Client: The target is the immunity protein YokJ: MSIDMLIKKIASTSDCRLFEADGLPVIDEKHQLPKDISEFYEQCGGAVLYENADYPIYIVRPAEFELANPIIVGELCEEDISSEWYIVCTDGKGEYLTIDLNDQRKGKCYDSFFDRHGIVGETQVIASSFTDLIQRLLENKGKHWYWLRDDYVSLGDAYDGIEIE

The starting design is a 70-residue minibinder: SYVLSRKKLIYFIRRFIRLLRQHGGVFEEFGNELEEKLNKSKTREEYLELFNYAKEEMYKMYNEYVGPRR

Predicted structure:
């Protein structure tokens, strides 16, 4: 499904709302926004999905799309692969989902809840791209996090293939 | 399966301590406990035990003081 179709789906879905466009996220100069993220923020400024459900989730505003570690941990953690992860979603209660902007992992989305974020074997890959993430969140309809349910087909761990010292 | 190195275990425990201190209150008190235990740890096995303890206790504390994990 294209970003244009997903935006239309959000706009037409009960209990979901698009926020007004407010420019593109400003990211670290060594990274580049994936095309689907740019297309999304050119048309809207984030969204809330299933605001009154048991598990509402926000696609963050442009200004909140920022490096994850200063927000989640309180420092950059420059030597860890998580240093290149950006906040992409929040539950509004201090928990986050992240997206990887490293060139070789670009677009992978992660479960960055505080007790799972950046922990080898605990940081599930929950989507293959920003587009895939939005589609999965919409299909989940505000139910319990799809990646924690027994029927979730694993996409692997954020640290798969990474050498550990 | 992954085997976490001593260096990586120390790194993750320190991250847990920082996160706990950001929450304040009883979380911060636990963060201070973890730091004391971290400073006394020396072997990879001791760090591994502390890492697993921290994860389990943080999960329990979150469910008790914030609400069930969702």
């Amino acid at each position: 499904m294209s970003i244009d179709m997903l935006i239309k789906k959000i706009a037409s879905t009960s209990d979901c709302r698009l926020f007004e466009a407010d420019g593109l996220p400003v990211i670290d100069e060594k990274h580049q926004l994936p095309k689907d993220i740019s297309e999304f923020y050119e048309q809207c400024g984030g969204a809330v999905l299933y605001e009154n459900a048991d598990y509402p989730i926000y696609i963050v505003r442009p200004a909140e799309f920022e490096l994850a570690n200063p927000i989640i941990v309180g420092e950059l953690c420059e030597e860890d692969i998580s240093s290149e992860w950006y906040i992409v979603c929040t539950d509004g209660k201090g928990e986050y989902l992240t997206i990887d902007l490293n060139d070789q992992r670009k677009g992978k989305c992660y479960d960055s809840f505080f007790d799972r974020h950046g922990i080898v074997g605990e940081t599930q890959v929950i989507a293959s791209s920003f587009t895939d993430l939005i589609q999965r969140l919409l299909e989940n309809k505000g139910k319990h996090w799809y990646w924690l349910r027994d029927d979730y087909v694993s996409l692997g761990d954020a640290y798969d293939g990474i050498e550990i010292e | 399966s992954y085997v976490l190195s001593r260096k990586k275990l120390i790194y993750f425990i320190r991250r847990f301590i920082r996160l706990l201190r950001q929450h304040g209150g009883v979380f911060e008190e636990f963060g201070n406990e973890l730091e004391e235990k971290l400073n006394k740890s020396k072997t990879r096995e001791e760090y591994l035990e502390l890492f697993n303890y921290a994860k389990e206790e943080m999960y329990k504390m979150y469910n008790e003081y914030v609400g069930p994990r969702r």

How does it sit?

Consultant: Every structure and outcome here is a computational prediction, with no assay behind it. The binder docks mainly through helices 1 and 3. On helix 1, F12, F16 and L19 meet the target's hydrophobic V120, I119 and F114, while K8 and R18 pair with target D80 and E75. On helix 3, M58 and Y62 also rest on target F114, and K55 pairs with target E122.

Client: How would you tag the R15N candidate: better, worse or tie?

Consultant: Worse, by prediction. On helix 1, R15 lies against target V73 and C77 and hydrogen-bonds to H117 and G118. Asparagine is probably too short to span that site, and no reliable pose emerges. The starting design remains the current lead.

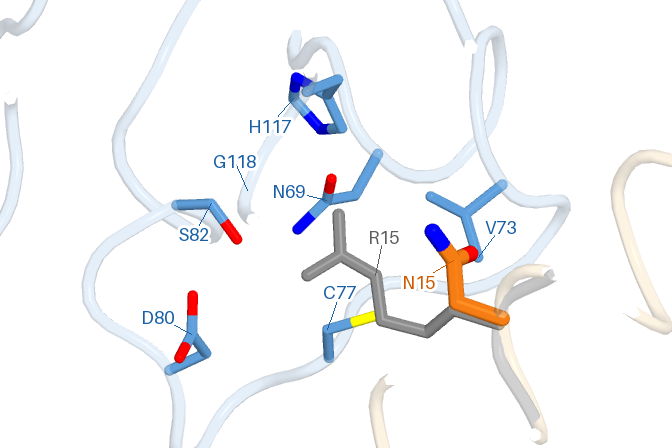
R15N laid onto the earlier pose near target V73, C77, H117 and G118, with the old side chain gray, the new one orange and target residues blue. These views use one predicted model apiece and draw its polar contacts as dashes; a bond that most other predictions lack is treated as absent in the text.

Client: Should H23R be considered a downgrade?

Consultant: No, a large predicted upgrade. H23, on helix 1, has no stable contact, whereas arginine forms a salt bridge with target E95 and leans on F114. Its length and charge seem to suit an acid beside an aromatic ring. H23R is carried forward.

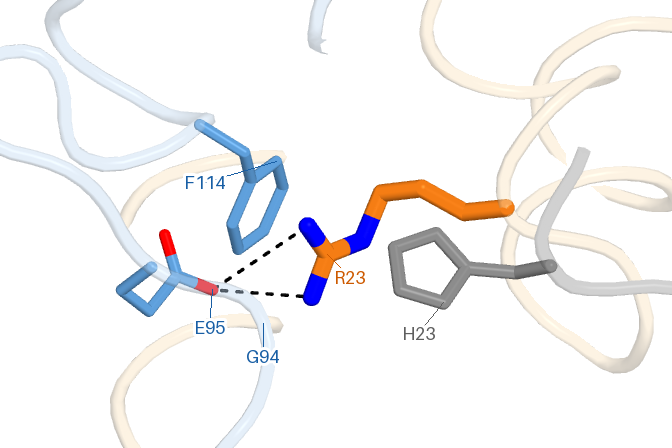
H23R with target G94, E95 and F114.

Client: Is R18V+M58K+P68Y worse at binding than the current lead?

Consultant: Yes, it is predicted to be far worse. V18 touches target V73 but gives up the E75 salt bridge. K58 leaves target F114 and pairs with E122, and loop position 68 shifts its backbone hydrogen bond from target H144 to Y55. The lost charge pair and hydrophobic packing may both matter, but no single mutation can be blamed.

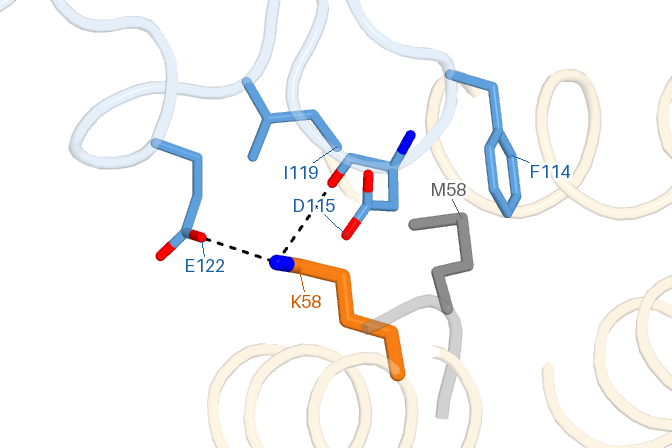
M58K with target F114, D115, I119 and E122.

Client: Does V3D leave binding unchanged?

Consultant: No, computed binding goes down. Neither residue at this loop position holds steady contact with the target, so the contacts don't explain the drop.

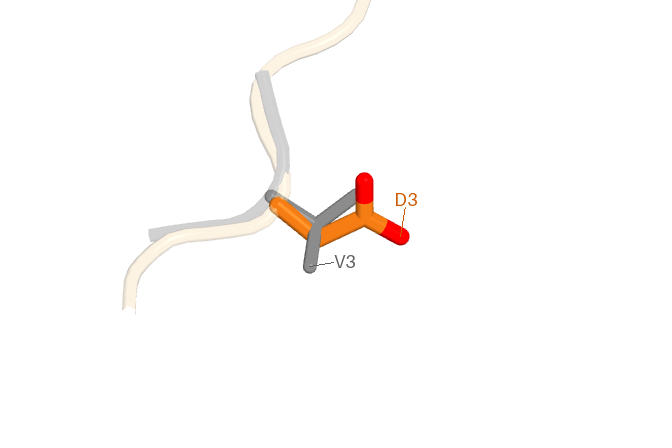
V3D, with no target residue close enough to draw.

Client: How would you characterise R15L?

Consultant: Strongly unfavourable for predicted binding. In the current lead, R15 touches target C77, pairs with D80 and hydrogen-bonds to S82 and the G118 backbone. Leucine yields no dependable pose; its shorter, branched shape may fit poorly, and it cannot make those polar bonds.

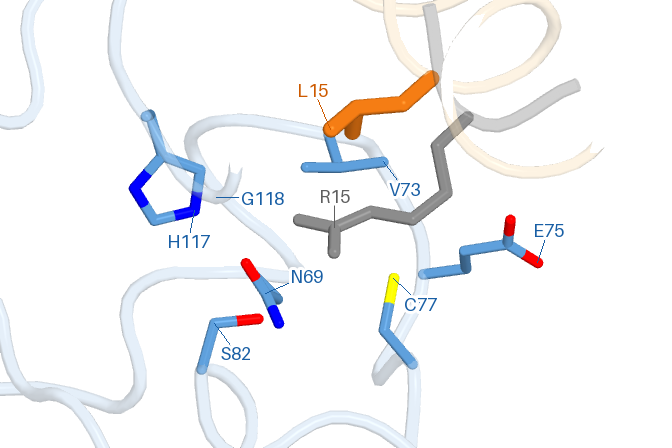
R15L with target V73, C77, S82 and G118.

Client: Is K55R better, worse or a tie?

Consultant: Far worse, as modelled. Arginine keeps the salt bridge to target E122 but loses lysine's packing against I119, and binder R23 slips off target F114. Preserving the charge is apparently not enough.

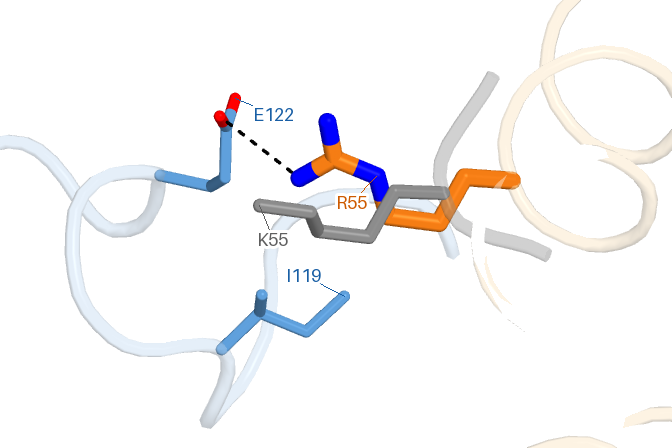
K55R with target I119 and E122.

Client: Would V3D+R15M+L19I count as a downgrade?

Consultant: No, a predicted upgrade. M15 trades arginine's polar bonds for packing against target V73, C77 and I119. I19 keeps target V73 and F114 and exchanges I72 for H117, while D3 still has no steady partner. A closer hydrophobic fit along helix 1 is plausible, though the gain belongs to the combination. All three join H23R in the current lead.

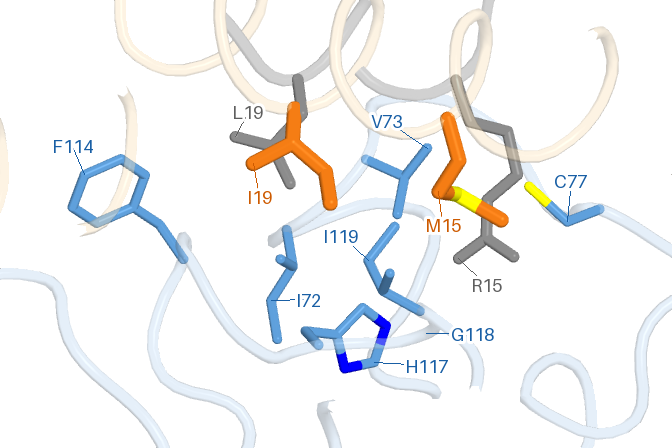
R15M and L19I with target V73, C77, F114, H117 and I119.

Client: Does the reversal I19L bind worse?

Consultant: Yes, far worse in the prediction. Leucine touches target I72 and V73 but loses F114 and H117. This isolates position 19: in this background, isoleucine's branching nearer the backbone seems to fit better.

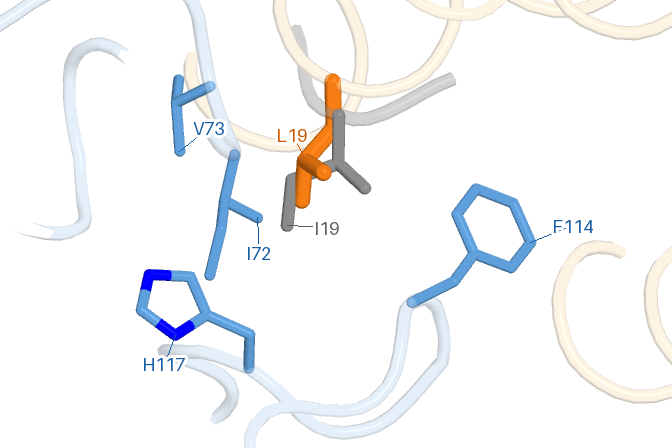
I19L with target I72, V73, F114 and H117.

Client: Is binding unchanged with F16L+I19V+K55R?

Consultant: No, expected binding falls sharply. L16 still meets target I119, the smaller V19 loses target H117, and R55 adds a hydrogen bond to the target's D115 backbone. K55R is suspect given its earlier result, but these mutations aren't separated here.

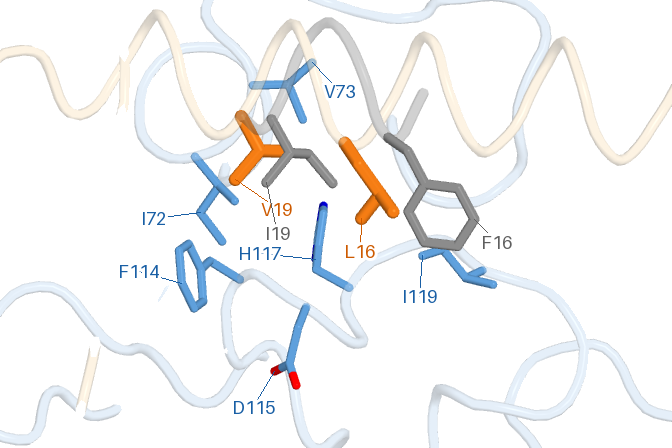
I19V and F16L with target V73, F114, H117 and I119.

Client: What is the effect of F16L alone?

Consultant: Neutral: predicted binding is about the same. Both side chains rest on target I119, so the ring appears dispensable, and the preceding loss probably involves I19V, K55R or both. The current lead keeps F16.

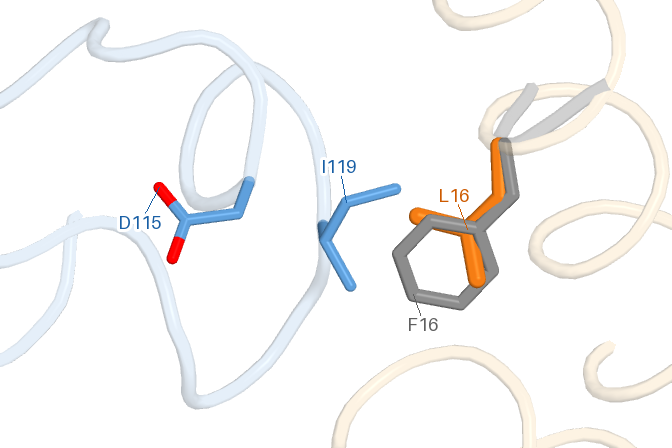
F16L with target D115 and I119.

Client: Which tag does F12Y get?

Consultant: A predicted tie. F12 nestles among target G118, I119, V120 and Y159. Tyrosine retains the I119 contact and hydrogen-bonds to the V120 backbone, perhaps offsetting the lost packing. F12 stays.

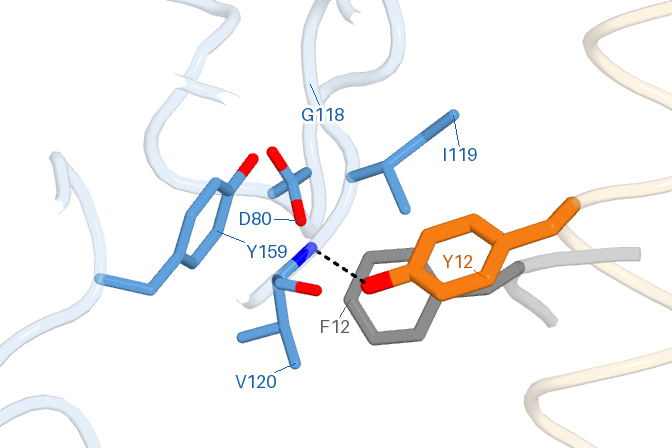
F12Y with target G118, I119, V120 and Y159.

Client: Is R23M a step down from the current lead?

Consultant: Yes, a large one by prediction. R23 pairs with target E95, hydrogen-bonds to the G94 backbone and lies against F114. With methionine there is no convincing pose, suggesting that a long side chain needs the charged tip here too.

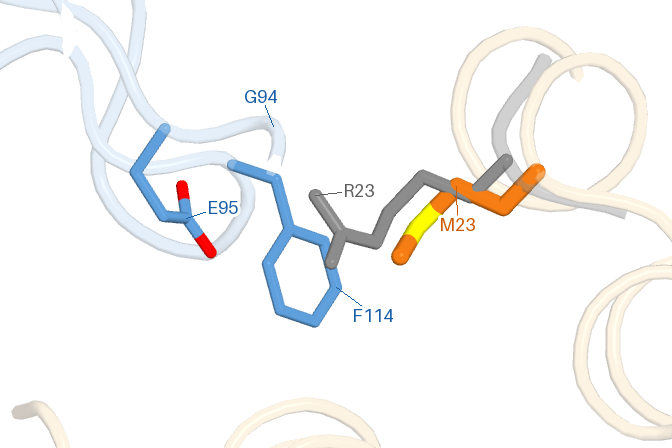
R23M with target G94, E95 and F114.

Client: Is the F51P candidate a weaker binder?

Consultant: Yes, much weaker, as computed. F51, on helix 3, touches target I119, and proline loses that contact. Lacking a backbone NH, proline may also distort the helix.

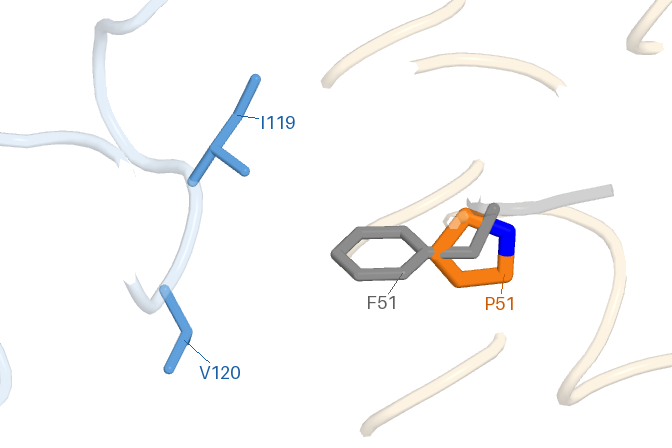
F51P with target I119 and V120.

Client: Does L20R leave binding where it is?

Consultant: No, predicted binding drops. L20, on helix 1, only grazes target F114, while arginine presses against it and hydrogen-bonds to its backbone. However, binder Y62 loses its packing with target F113, and binder V66 with target E95. Accommodating arginine may cost more than its new bond returns.

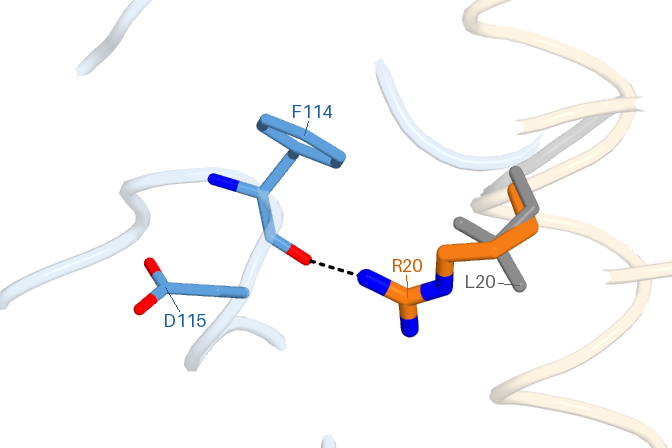
L20R with target F114 and D115.

Client: How does M15Y affect binding?

Consultant: Very unfavourably, according to the prediction. M15 fits among target V73, C77 and I119, whereas tyrosine gives no trustworthy pose. A rigid ring is probably too bulky for a site that accepts flexible, unbranched chains.

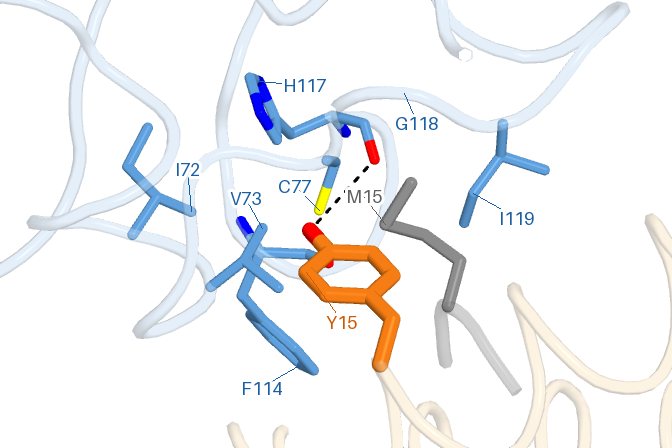
M15Y with target V73, C77 and I119.

Client: Better, worse or tie for F16M?

Consultant: Better, as predicted. Methionine touches target I119 just as phenylalanine does, and a few contacts elsewhere disappear, so the contacts don't account for the gain. Its flexibility might allow a more comfortable fit than phenylalanine or leucine. F16M enters the current lead.

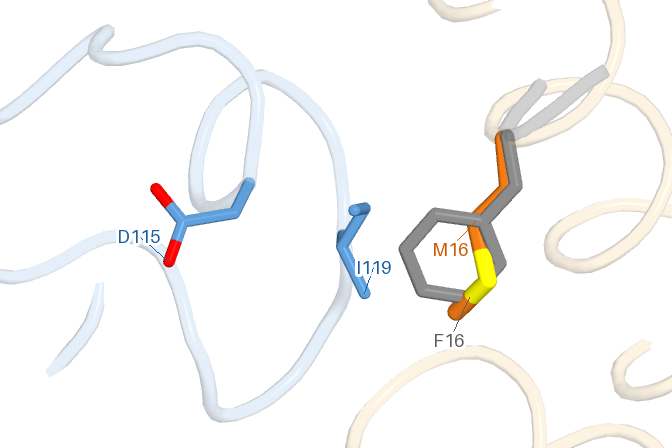
F16M with target D115 and I119.

Client: Should we regard M58Y as a downgrade?

Consultant: Yes, a predicted downgrade. M58 lies against target F114 and D115, and tyrosine keeps only D115. The earlier lysine also loses F114, suggesting that methionine is useful for reaching that ring. M58 stays.

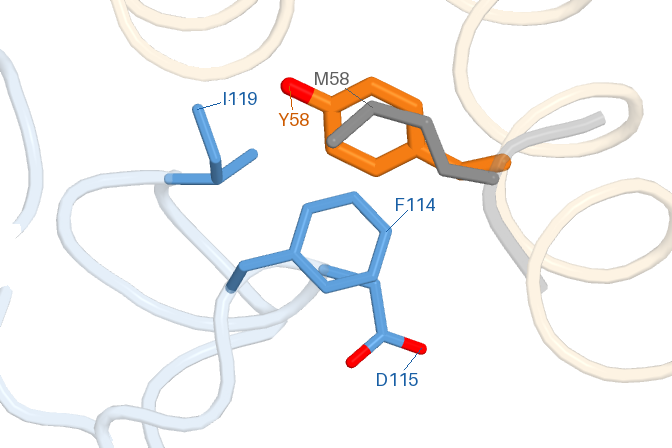
M58Y with target F114, D115 and I119.

Client: Which design comes out best overall?

Consultant: The one carrying V3D+R15M+F16M+L19I+H23R, predicted to bind far better than the start: SYDLSRKKLIYFIRMMIRILRQRGGVFEEFGNELEEKLNKSKTREEYLELFNYAKEEMYKMYNEYVGPRR

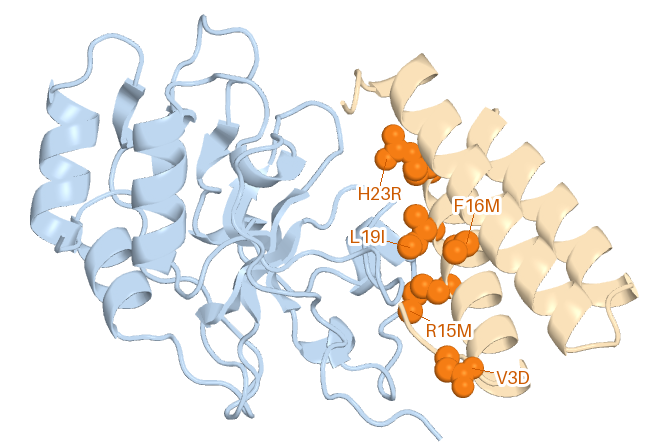
The final complex, with the target pale blue, the binder pale orange and side chains that differ from the start as orange spheres.

Client: What does this target want from a binder?

Consultant: The predictions favour well-fitted hydrophobic side chains over target V73, C77, F114, I119 and V120. On helix 1, that means phenylalanine or tyrosine at 12, methionine at 16, isoleucine at 19 and a long, flexible chain at 15, although methionine's advantage over arginine there is never isolated. On helix 3, F51 covers target I119, while M58 and Y62 meet target F114.

Around that patch they favour positive charges facing the target's acids: above all R23 with target E95, alongside K55 with target E122 and, less certainly, R18 with target E75.

They disfavour short, branched or aromatic residues at 15, leucine at 19 in the later background, arginine at 20 or 55, loss of the charge at 23, proline at 51 and replacements at 58 that abandon target F114. Even swaps that preserve charge or size can cost much predicted binding, so shape deserves as much attention as chemical class.